The target is cysteine desulfurase from Lactobacillaceae.

Target sequence: MAFAKENRLLGDNITYKINPSVKKFTLRDLGFNDTNAENFLYERSLDVNNPYGNGIRIKITFKNDLTGFKMSIVTGNGMQKVNIFKDEKHKSDVDQVRFILNNLIEREVIIEA

Starting binder sequence: SEEEEEEEERNARYAFEFDRRLSRVLDEYGDEANEAALFRGARRVYRRFLRRARRRGGSRRLLRRLREDYEEALEYFRAHAAEVRAARQ

Predicted starting complex, target first:
């Protein structure tokens, strides 16, 4: 997936849009880190019981000029996309994703489309 | 055997580390206009892991797994690069 103003995770039915009010300060405060291209990357395990483990991860990247973002849920090694929405064994992962994304909404980083 | 199981576990951990490092290359370079940096970074990681595995006497199975993971990663990176190009049009 590429940078866009709106994004939907694989298998999700909710689309999110970049909030025009987003600030670089807010992204850094929320734990986004600068990449070599000066973009902002957030990456976390979805496993609340093992946050530093090798389980499924969410990645969210904002373009440096804040004109777009992208999101994905990937395997622990980062090399494959995962559809956490298609079966019940991932309910905890879905809850964690909603928690993370709702926090981004509250901090005026993204909006639900 | 127990020795074979332990070797397979070491190989799996090493391959996982390799895959994670390739994923980092994508995170750092995958969105640049110049795609060459992405593929140069991936090749550098592959060569480093391959050399390290050989120096440690890594099995032919491990070397084959690294090559297979690398080839799969390149397909993934090519698809990503195509998405980036399309988004710029």
């Amino acid at each position: 997936m590429a940078f866009a103003k709106e994004n939907r995770l694989l298998g999700d039915n909710i689309t999110y849009k970049i909030n025009p009010s987003v600030k670089k300060f807010t992204l850094r405060d929320l734990g986004f880190n600068d990449t070599n291209a000066e973009n902002f990357l957030y990456e976390r395990s979805l496993d609340v019981n093992n946050p530093y483990g090798n389980g499924i991860r969410i990645k969210i990247t904002f373009k440096n000029d804040l004109t777009g973002f992208k999101m994905s849920i990937v395997t622990g090694n980062g090399m494959q996309k995962v559809n956490i929405f298609k079966d019940e064994k991932h309910k905890s992962d879905v809850d964690q994703v909603r928690f993370i994304l709702n926090n981004l909404i509250e901090r005026e980083v993204i909006i639900e489309a | 055997s127990e020795e074979e199981e332990e070797e397979e576990e070491r190989n799996a951990r090493y391959a996982f580390e390799f895959d994670r490092r390739l994923s980092r290359v994508l995170d750092e370079y995958g969105d640049e206009a110049n795609e060459a940096a992405l593929f140069r970074g991936a090749r550098r990681v592959y060569r480093r892991f391959l050399r390290r595995a050989r120096r440690r006497g890594g099995s032919r199975r491990l070397l084959r797994r690294l090559r297979e993971d690398y080839e799969e990663a390149l397909e993934y990176f090519r698809a990503h690069a195509a998405e980036v190009r399309a988004a710029r049009q």

All structures and outcomes here were computed rather than measured, with each change judged by how a model rated the predicted interface.

## Variant 1: position 16

The starting design served as the initial reference. This variant put valine in place of Phe16, whose ring, on the binder's first helix, lay against the target's Asn54, Gly76 and Asn77. It ranked lower and was set aside. Valine reached only Asn54, probably because it was too short to cover the loop surface that the flat ring had spanned.

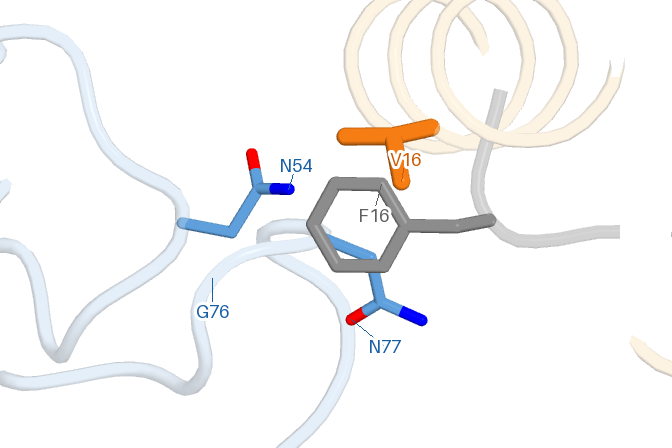
Valine in place of Phe16 near target Asn54, Gly76 and Asn77, with the old side chain gray, the new one orange and target residues blue. Dashes in these pictures mark polar contacts in a single prediction; the description keeps to bonds found in a majority of the models.

## Variant 2: position 23

Alanine went in place of Ser23, a first-helix residue that hydrogen-bonded to the target's Lys59 and rested on Gly78. The ranking was essentially unchanged, and serine stayed. Alanine kept the Gly78 contact without the hydrogen bond, suggesting that the hydroxyl contributed little.

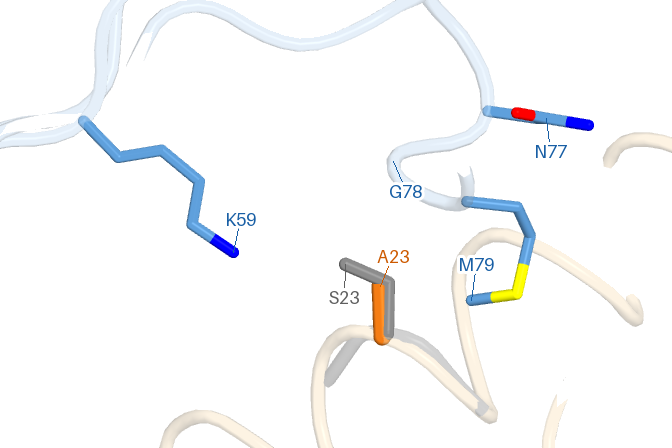
Alanine in place of Ser23, with target Lys59, Asn77, Gly78 and Met79.

## Variant 3: position 76

On the binder's third helix, leucine was tried in place of Tyr76, which only grazed the target's Met79 and Lys81. The variant came out ahead in the prediction and became the reference. Leucine made just a light contact with Met79, so no new interaction explained the gain. A smaller aliphatic side chain may have fitted more easily beside the methionine.

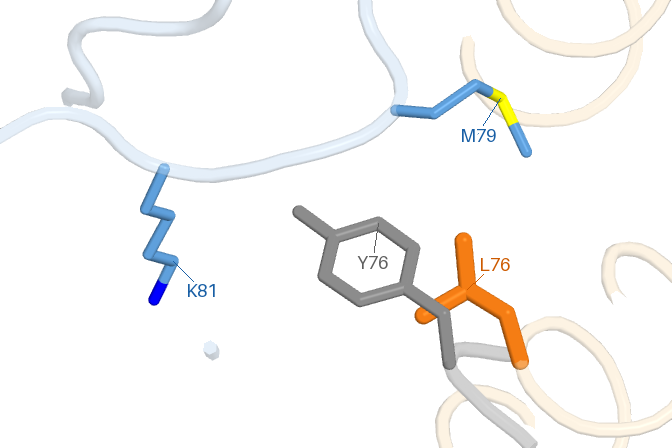
Leucine in place of Tyr76, with target Met79 and Lys81.

## Variant 4: position 23

Alanine in place of Ser23 was tested again, now alongside Leu76. In this reference, the serine's only contact was with the target's Gly78. The two designs ranked about level, and the reference stood. Alanine still sat on Gly78, although the binder's Arg20 stopped packing against the target's Arg57. Either small side chain seemed adequate.

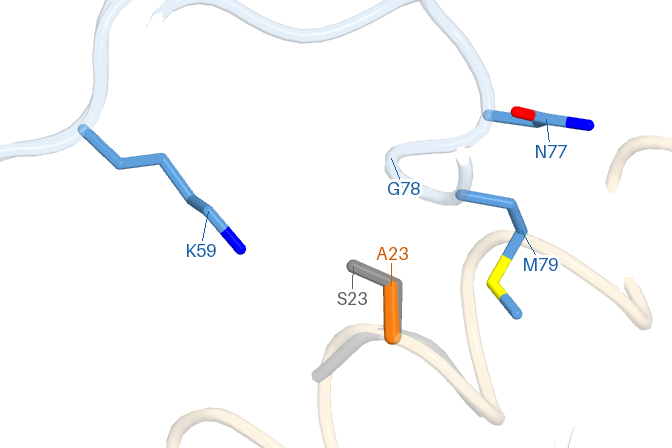
Alanine in place of Ser23 in the Leu76 design, with target Lys59, Asn77, Gly78 and Met79.

## Variant 5: position 28

Proline was put in place of Glu28, at the end of the first helix. The glutamate had touched the target's Thr35 and hydrogen-bonded to both the side chain and backbone of Asn36. The variant ranked far worse and was dropped. The model could not place it on the target with confidence. Proline cannot make those side-chain bonds, and its ring may also have distorted the helix end.

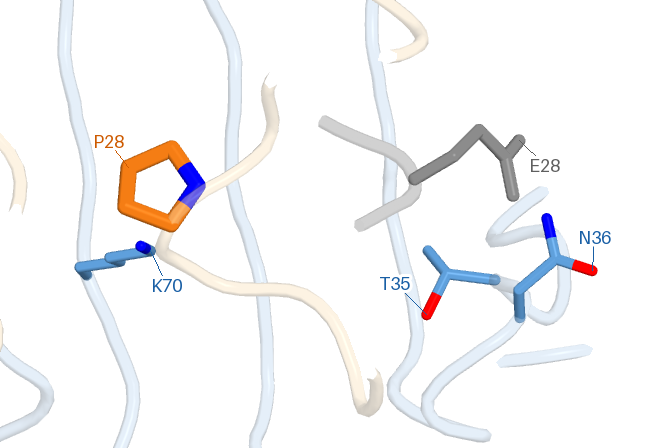
Proline in place of Glu28, laid onto the earlier design's pose, with target Thr35, Asn36 and Lys70.

## Variant 6: position 32

In the loop after the first helix, aspartate went in place of Glu32, which leaned on the target's Ala37. Predicted affinity stayed about the same, so the replacement was not kept. Aspartate hydrogen-bonded to the target's Asn36 instead, apparently an even trade.

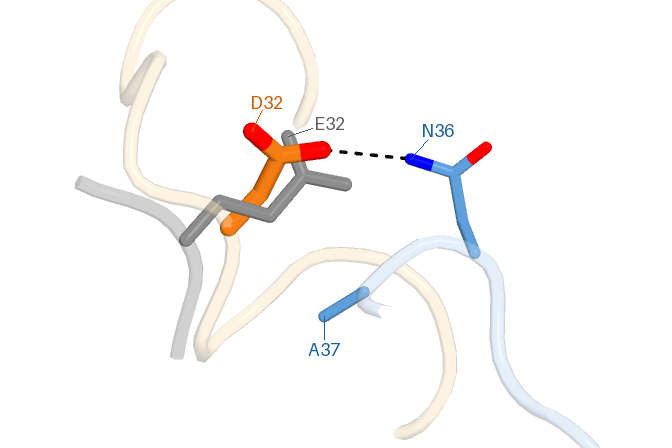
Aspartate in place of Glu32, with target Asn36 and Ala37.

## Variant 7: position 20

This variant had glutamine in place of Arg20, a first-helix residue that lay against the target's Asn77 and Arg57, despite sharing the latter's positive charge. It fell far behind in the prediction and was discarded. Glutamine kept the Asn77 contact and hydrogen-bonded to the backbone of the target's Gly76, but no longer packed against Arg57. Arginine's reach, or its charge, seemed to be worth more than relief from the repulsion.

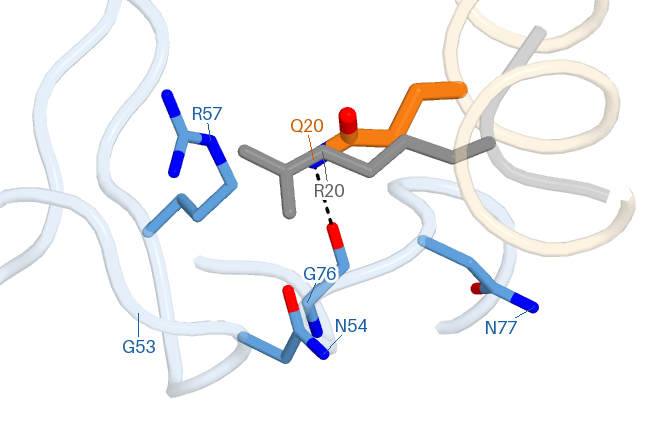
Glutamine in place of Arg20, with target Gly53, Asn54, Arg57, Gly76 and Asn77.

## Variant 8: position 80

Phenylalanine was tried in place of His80, a third-helix residue in faint contact with the target's Met1 and Lys70. The design ranked much lower, and histidine was retained. The new ring packed against the target's Met1 and Ala2, while the binder's Glu83 lost its hydrogen bond to the Met1 backbone. The added hydrophobic contact may have displaced a more useful polar one.

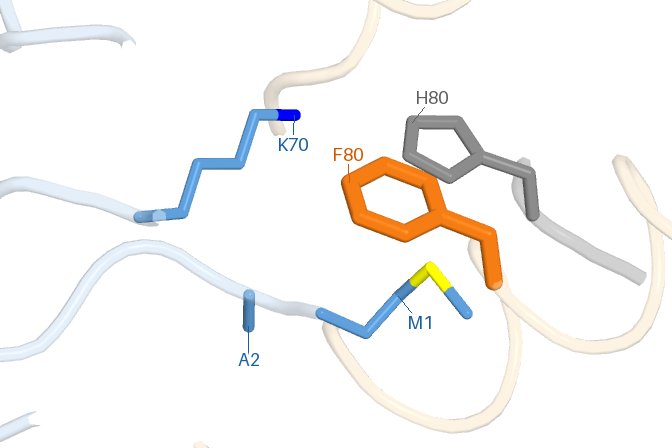
Phenylalanine in place of His80, with target Met1, Ala2 and Lys70.

## Variant 9: position 28

Aspartate went in place of Glu28, shortening the side chain that touched the target's Thr35 and hydrogen-bonded to Asn36. The variant was predicted to bind better and became the reference, carrying Leu76 with it.

Asp28 hydrogen-bonded to the target's Thr35, Asn39 and Ala37 backbone, and packed against Thr35 and Ala37. New hydrogen bonds also joined the backbone of binder Arg20 to target Asn77, and the backbones of binder Leu26 and Asp27 to target Lys70. Binder Tyr29 let go of target Asn36, and binder Asp31 of target Phe3. The shorter acid probably fitted this polar turn more closely, letting the helix settle against the target.

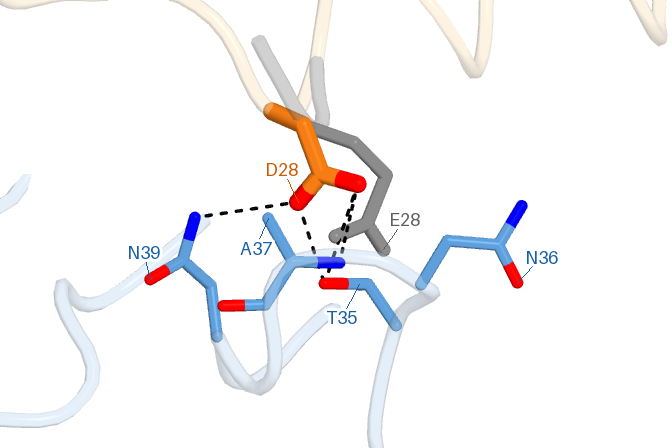
Aspartate in place of Glu28, with the old binder laid onto the new pose beside target Thr35, Asn36, Ala37 and Asn39.

## Variant 10: position 30

Valine was put in place of Gly30, a loop residue whose backbone hydrogen-bonded to that of the target's Phe3. Predicted affinity decreased sharply, and glycine stayed. Valine lost that bond and merely brushed the target's Met1 and Lys70. The loop may have needed a backbone shape that glycine adopts easily and a branched residue resists.

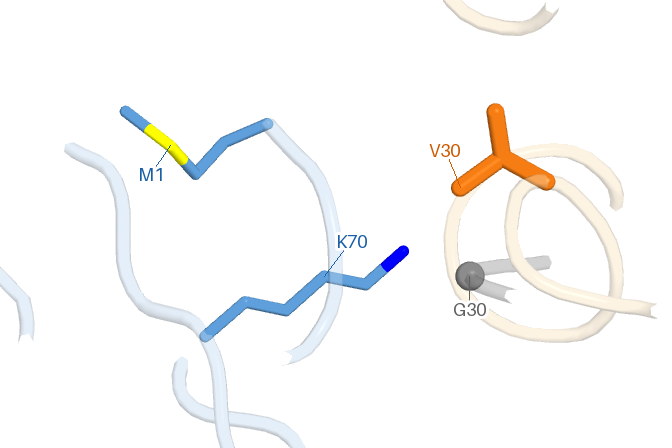
Valine in place of Gly30, with the old binder laid onto the new pose beside target Met1 and Lys70.

## Variant 11: position 28

Leucine was tried in place of Asp28, which hydrogen-bonded to the target's Thr35, Ala37 and Asn39. It ranked far lower and was not kept. Leucine packed against the target's Leu41 and bonded to Asn39 only through its backbone, and the link between binder Gly30 and target Phe3 disappeared. Although similar in shape to aspartate, leucine has no side-chain acceptors, which this site appeared to need.

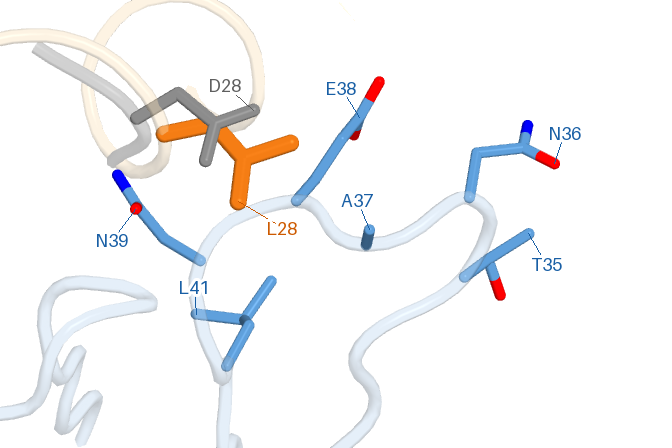
Leucine in place of Asp28, with target Thr35, Asn36, Ala37, Glu38, Asn39 and Leu41.

## Variant 12: position 20

Glycine went in place of Arg20, which sat near the target's Arg57, packed against Asn77 and shared a backbone hydrogen bond with it. The variant was predicted to bind much worse and was set aside. Glycine hardly reached Asn77 and may also have loosened the helix. As with glutamine, a shorter, neutral residue seemed a poor substitute.

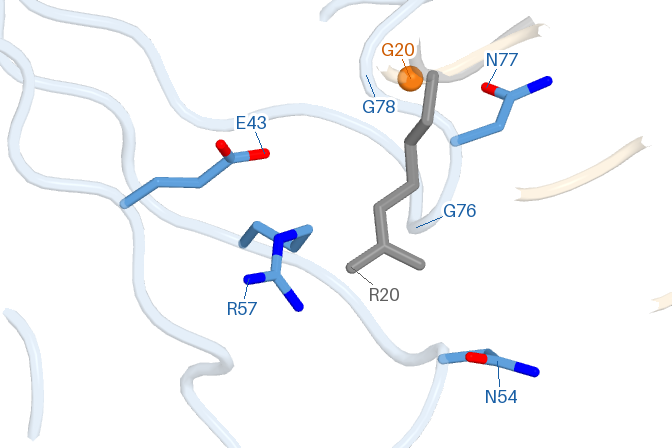
Glycine in place of Arg20, with target Glu43, Asn54, Arg57, Gly76, Asn77 and Gly78.

## Variant 13: position 87

Near the end of the third helix, valine was put in place of Ala87, which skimmed the target's Ala2. The design came out far behind in the prediction, leaving the reference unchanged. Valine made no consistent target contact. Farther away, binder Leu26 lost its bond to target Lys70 and binder Asp27 left target Leu41. Valine suits helices less well than alanine, but the local contacts did not explain so large a drop.

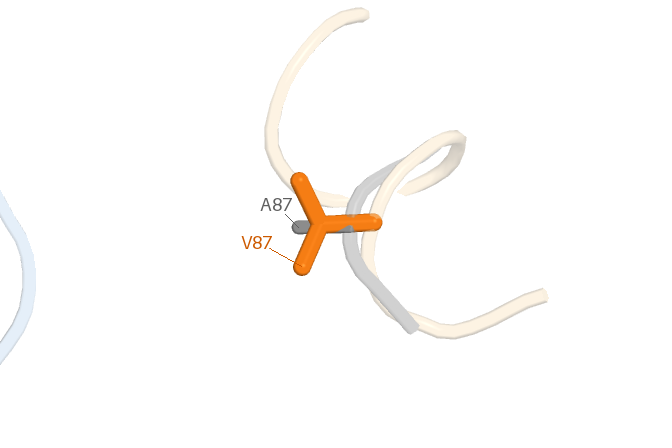
Valine in place of Ala87, with the old binder laid onto the new pose and no target residue close enough to draw.

## Variant 14: position 27

This variant had tryptophan in place of Asp27 on the first helix. The aspartate formed a salt bridge with the target's Lys59, touched Leu41, lay near the like-charged Glu43 and bonded to Lys70 through its backbone. The variant ranked worse and was dropped.

Tryptophan kept the backbone bond, hydrogen-bonded to the target's Thr61 and spread over Lys59, Thr61, Lys70, Met71 and Ser72. However, the binder shifted, and its Asp19, Ser23 and Leu26 lost their hydrogen bonds to the target's Asn77, Lys59 and Lys70, respectively. The wider contact apparently did not repay the loss of the salt bridge and the original seating.

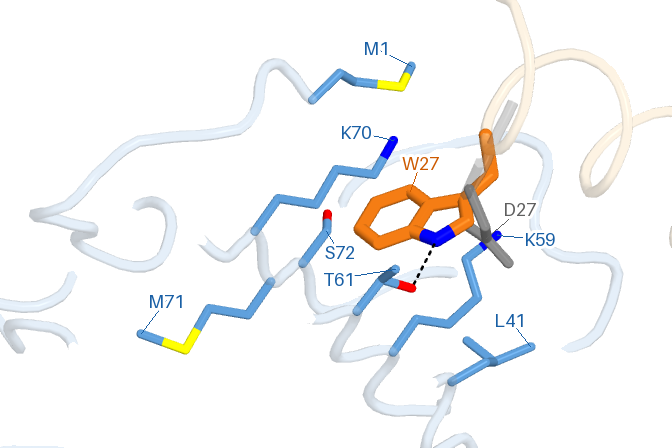
Tryptophan in place of Asp27, with target Met1, Leu41, Lys59, Thr61, Lys70, Met71 and Ser72.

## Variant 15: position 76

Phenylalanine went in place of Leu76, which in this reference packed against the target's Met79. It ranked much worse, so leucine remained. The ring made only glancing contact with Met79, and binder Arg20 stopped packing against target Asn77. With tyrosine also behind leucine, the aromatic ring was a likelier obstacle than tyrosine's hydroxyl.

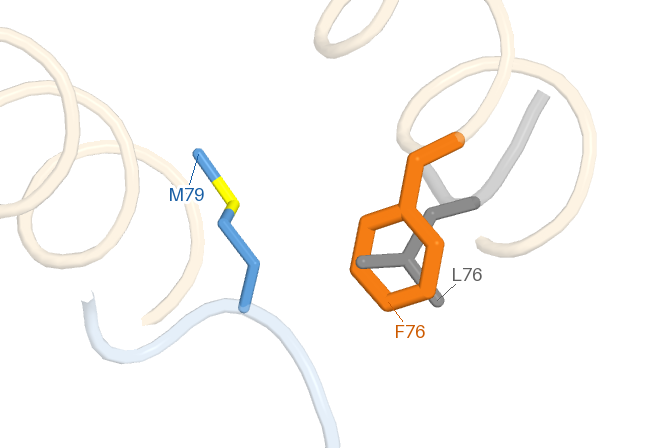
Phenylalanine in place of Leu76, with target Met79.

## Variant 16: position 19

Asparagine was tried in place of Asp19, a first-helix residue that touched and hydrogen-bonded to the target's Asn77. Predicted affinity decreased, and the replacement was not kept. Asparagine preserved the contact but not the bond, plausibly because a neutral amide is a weaker acceptor than a carboxylate.

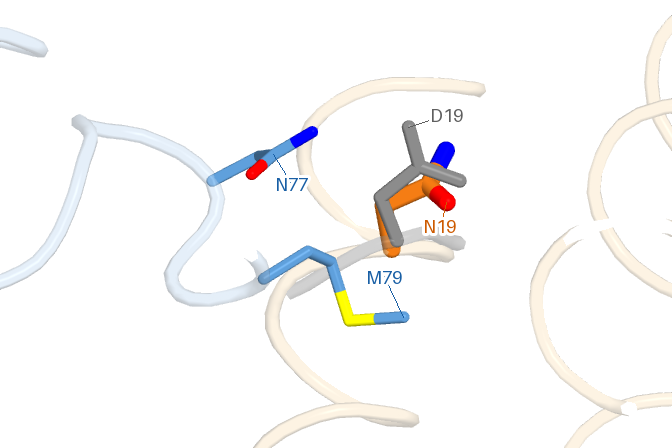
Asparagine in place of Asp19, with target Asn77 and Met79.

## Variant 17: position 72

Glutamine was put in place of Glu72, a third-helix residue with no lasting target contact. The variant ranked far lower and was discarded. Glutamine did not engage the target either, yet binder Leu26 and Asp27 lost their backbone bonds to target Lys70. The lost charge may have acted indirectly, but the contacts at this position offered no explanation.

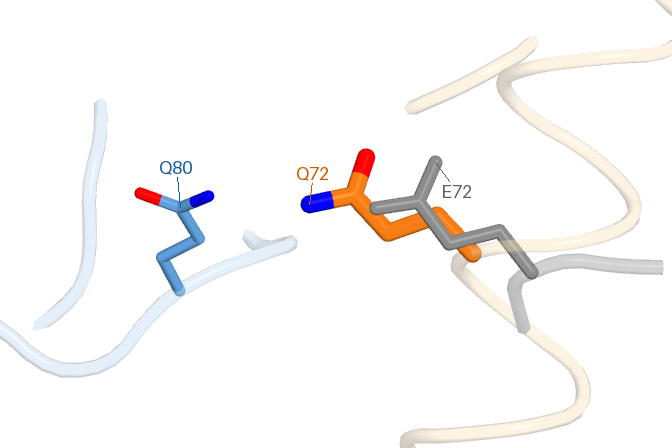
Glutamine in place of Glu72, with target Gln80.

## Variant 18: position 26

Valine went in place of Leu26, a first-helix residue that met the target's Lys70 through a backbone hydrogen bond. It came out behind in the prediction, and leucine stayed. Valine scarcely touched Lys70, and the binder's Tyr29 also lost its backbone bond to that lysine. Branching close to the backbone may have disturbed the helix, although several distant replacements had also broken the Leu26 bond.

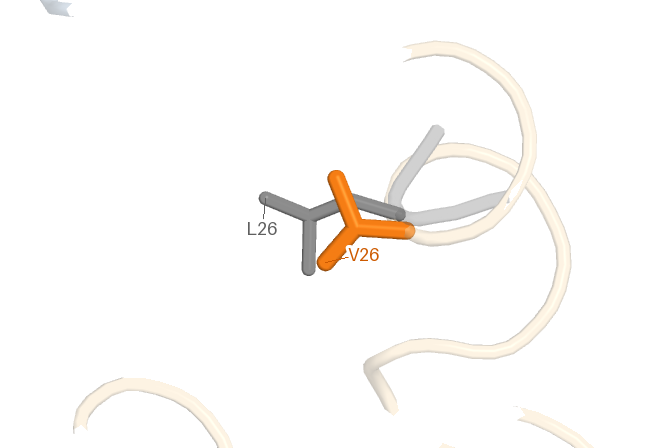
Valine in place of Leu26, with no target residue close enough to draw.

## Variant 19: position 23

Tryptophan was tried in place of Ser23, which hydrogen-bonded to the target's Lys59 and rested on Gly78. The variant was predicted to bind far worse and was not kept. The ring packed against the target's Lys59, Gly78 and Met79, but the binder moved, losing the backbone bonds from its Arg20 to target Asn77 and its Leu26 to target Lys70. Since alanine had been tolerated, bulk was the likely problem.

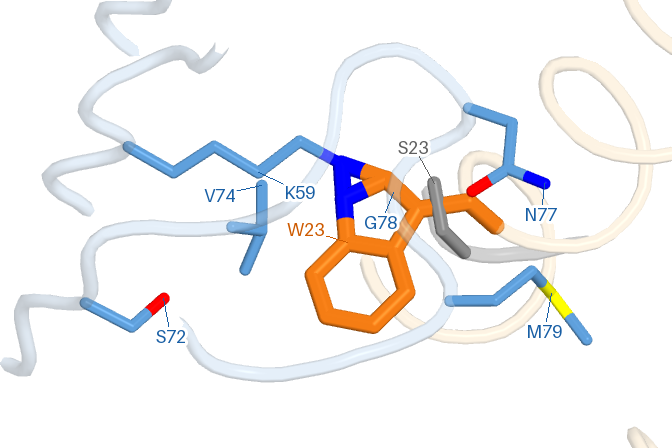
Tryptophan in place of Ser23, with target Lys59, Ser72, Val74, Asn77, Gly78 and Met79.

## The final design and what the target favors

The best design was variant 9, with leucine in place of Tyr76 and aspartate in place of Glu28. It ranked far better than the start, and its interface was predicted with confidence.

Final binder sequence: SEEEEEEEERNARYAFEFDRRLSRVLDDYGDEANEAALFRGARRVYRRFLRRARRRGGSRRLLRRLREDYEEALELFRAHAAEVRAARQ

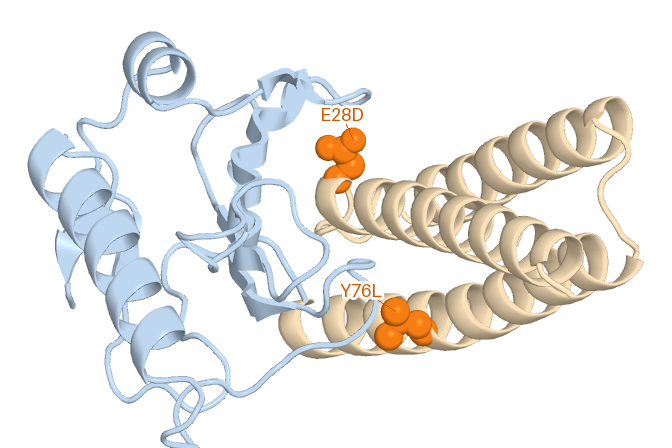
The whole final complex, with the target pale blue, the binder pale orange and the side chains that differ from the start as orange spheres.

The predictions favored an interface carried mainly by the binder's first helix and the following loop. Against the target's Gly76–Gly78 loop, they preferred an aromatic ring at binder position 16, a carboxylate at 19, arginine at 20 and a small residue at 23. Farther along, they favored leucine at 26, aspartate at 27 to pair with target Lys59, a short acid at 28 for target Thr35, Ala37 and Asn39, and glycine at 30 beside target Phe3. Either acid served at 32. On the third helix, leucine at 76 suited target Met79 better than either aromatic tried.

The predictions disfavored tryptophan at 23 or 27 and phenylalanine at 80, where added contacts came with lost hydrogen bonds. They also went against proline or leucine at 28, valine at 16, 26, 30 or 87, and removing the charge at 19, 20 or 72. Even positions with little or no target contact could be costly to change.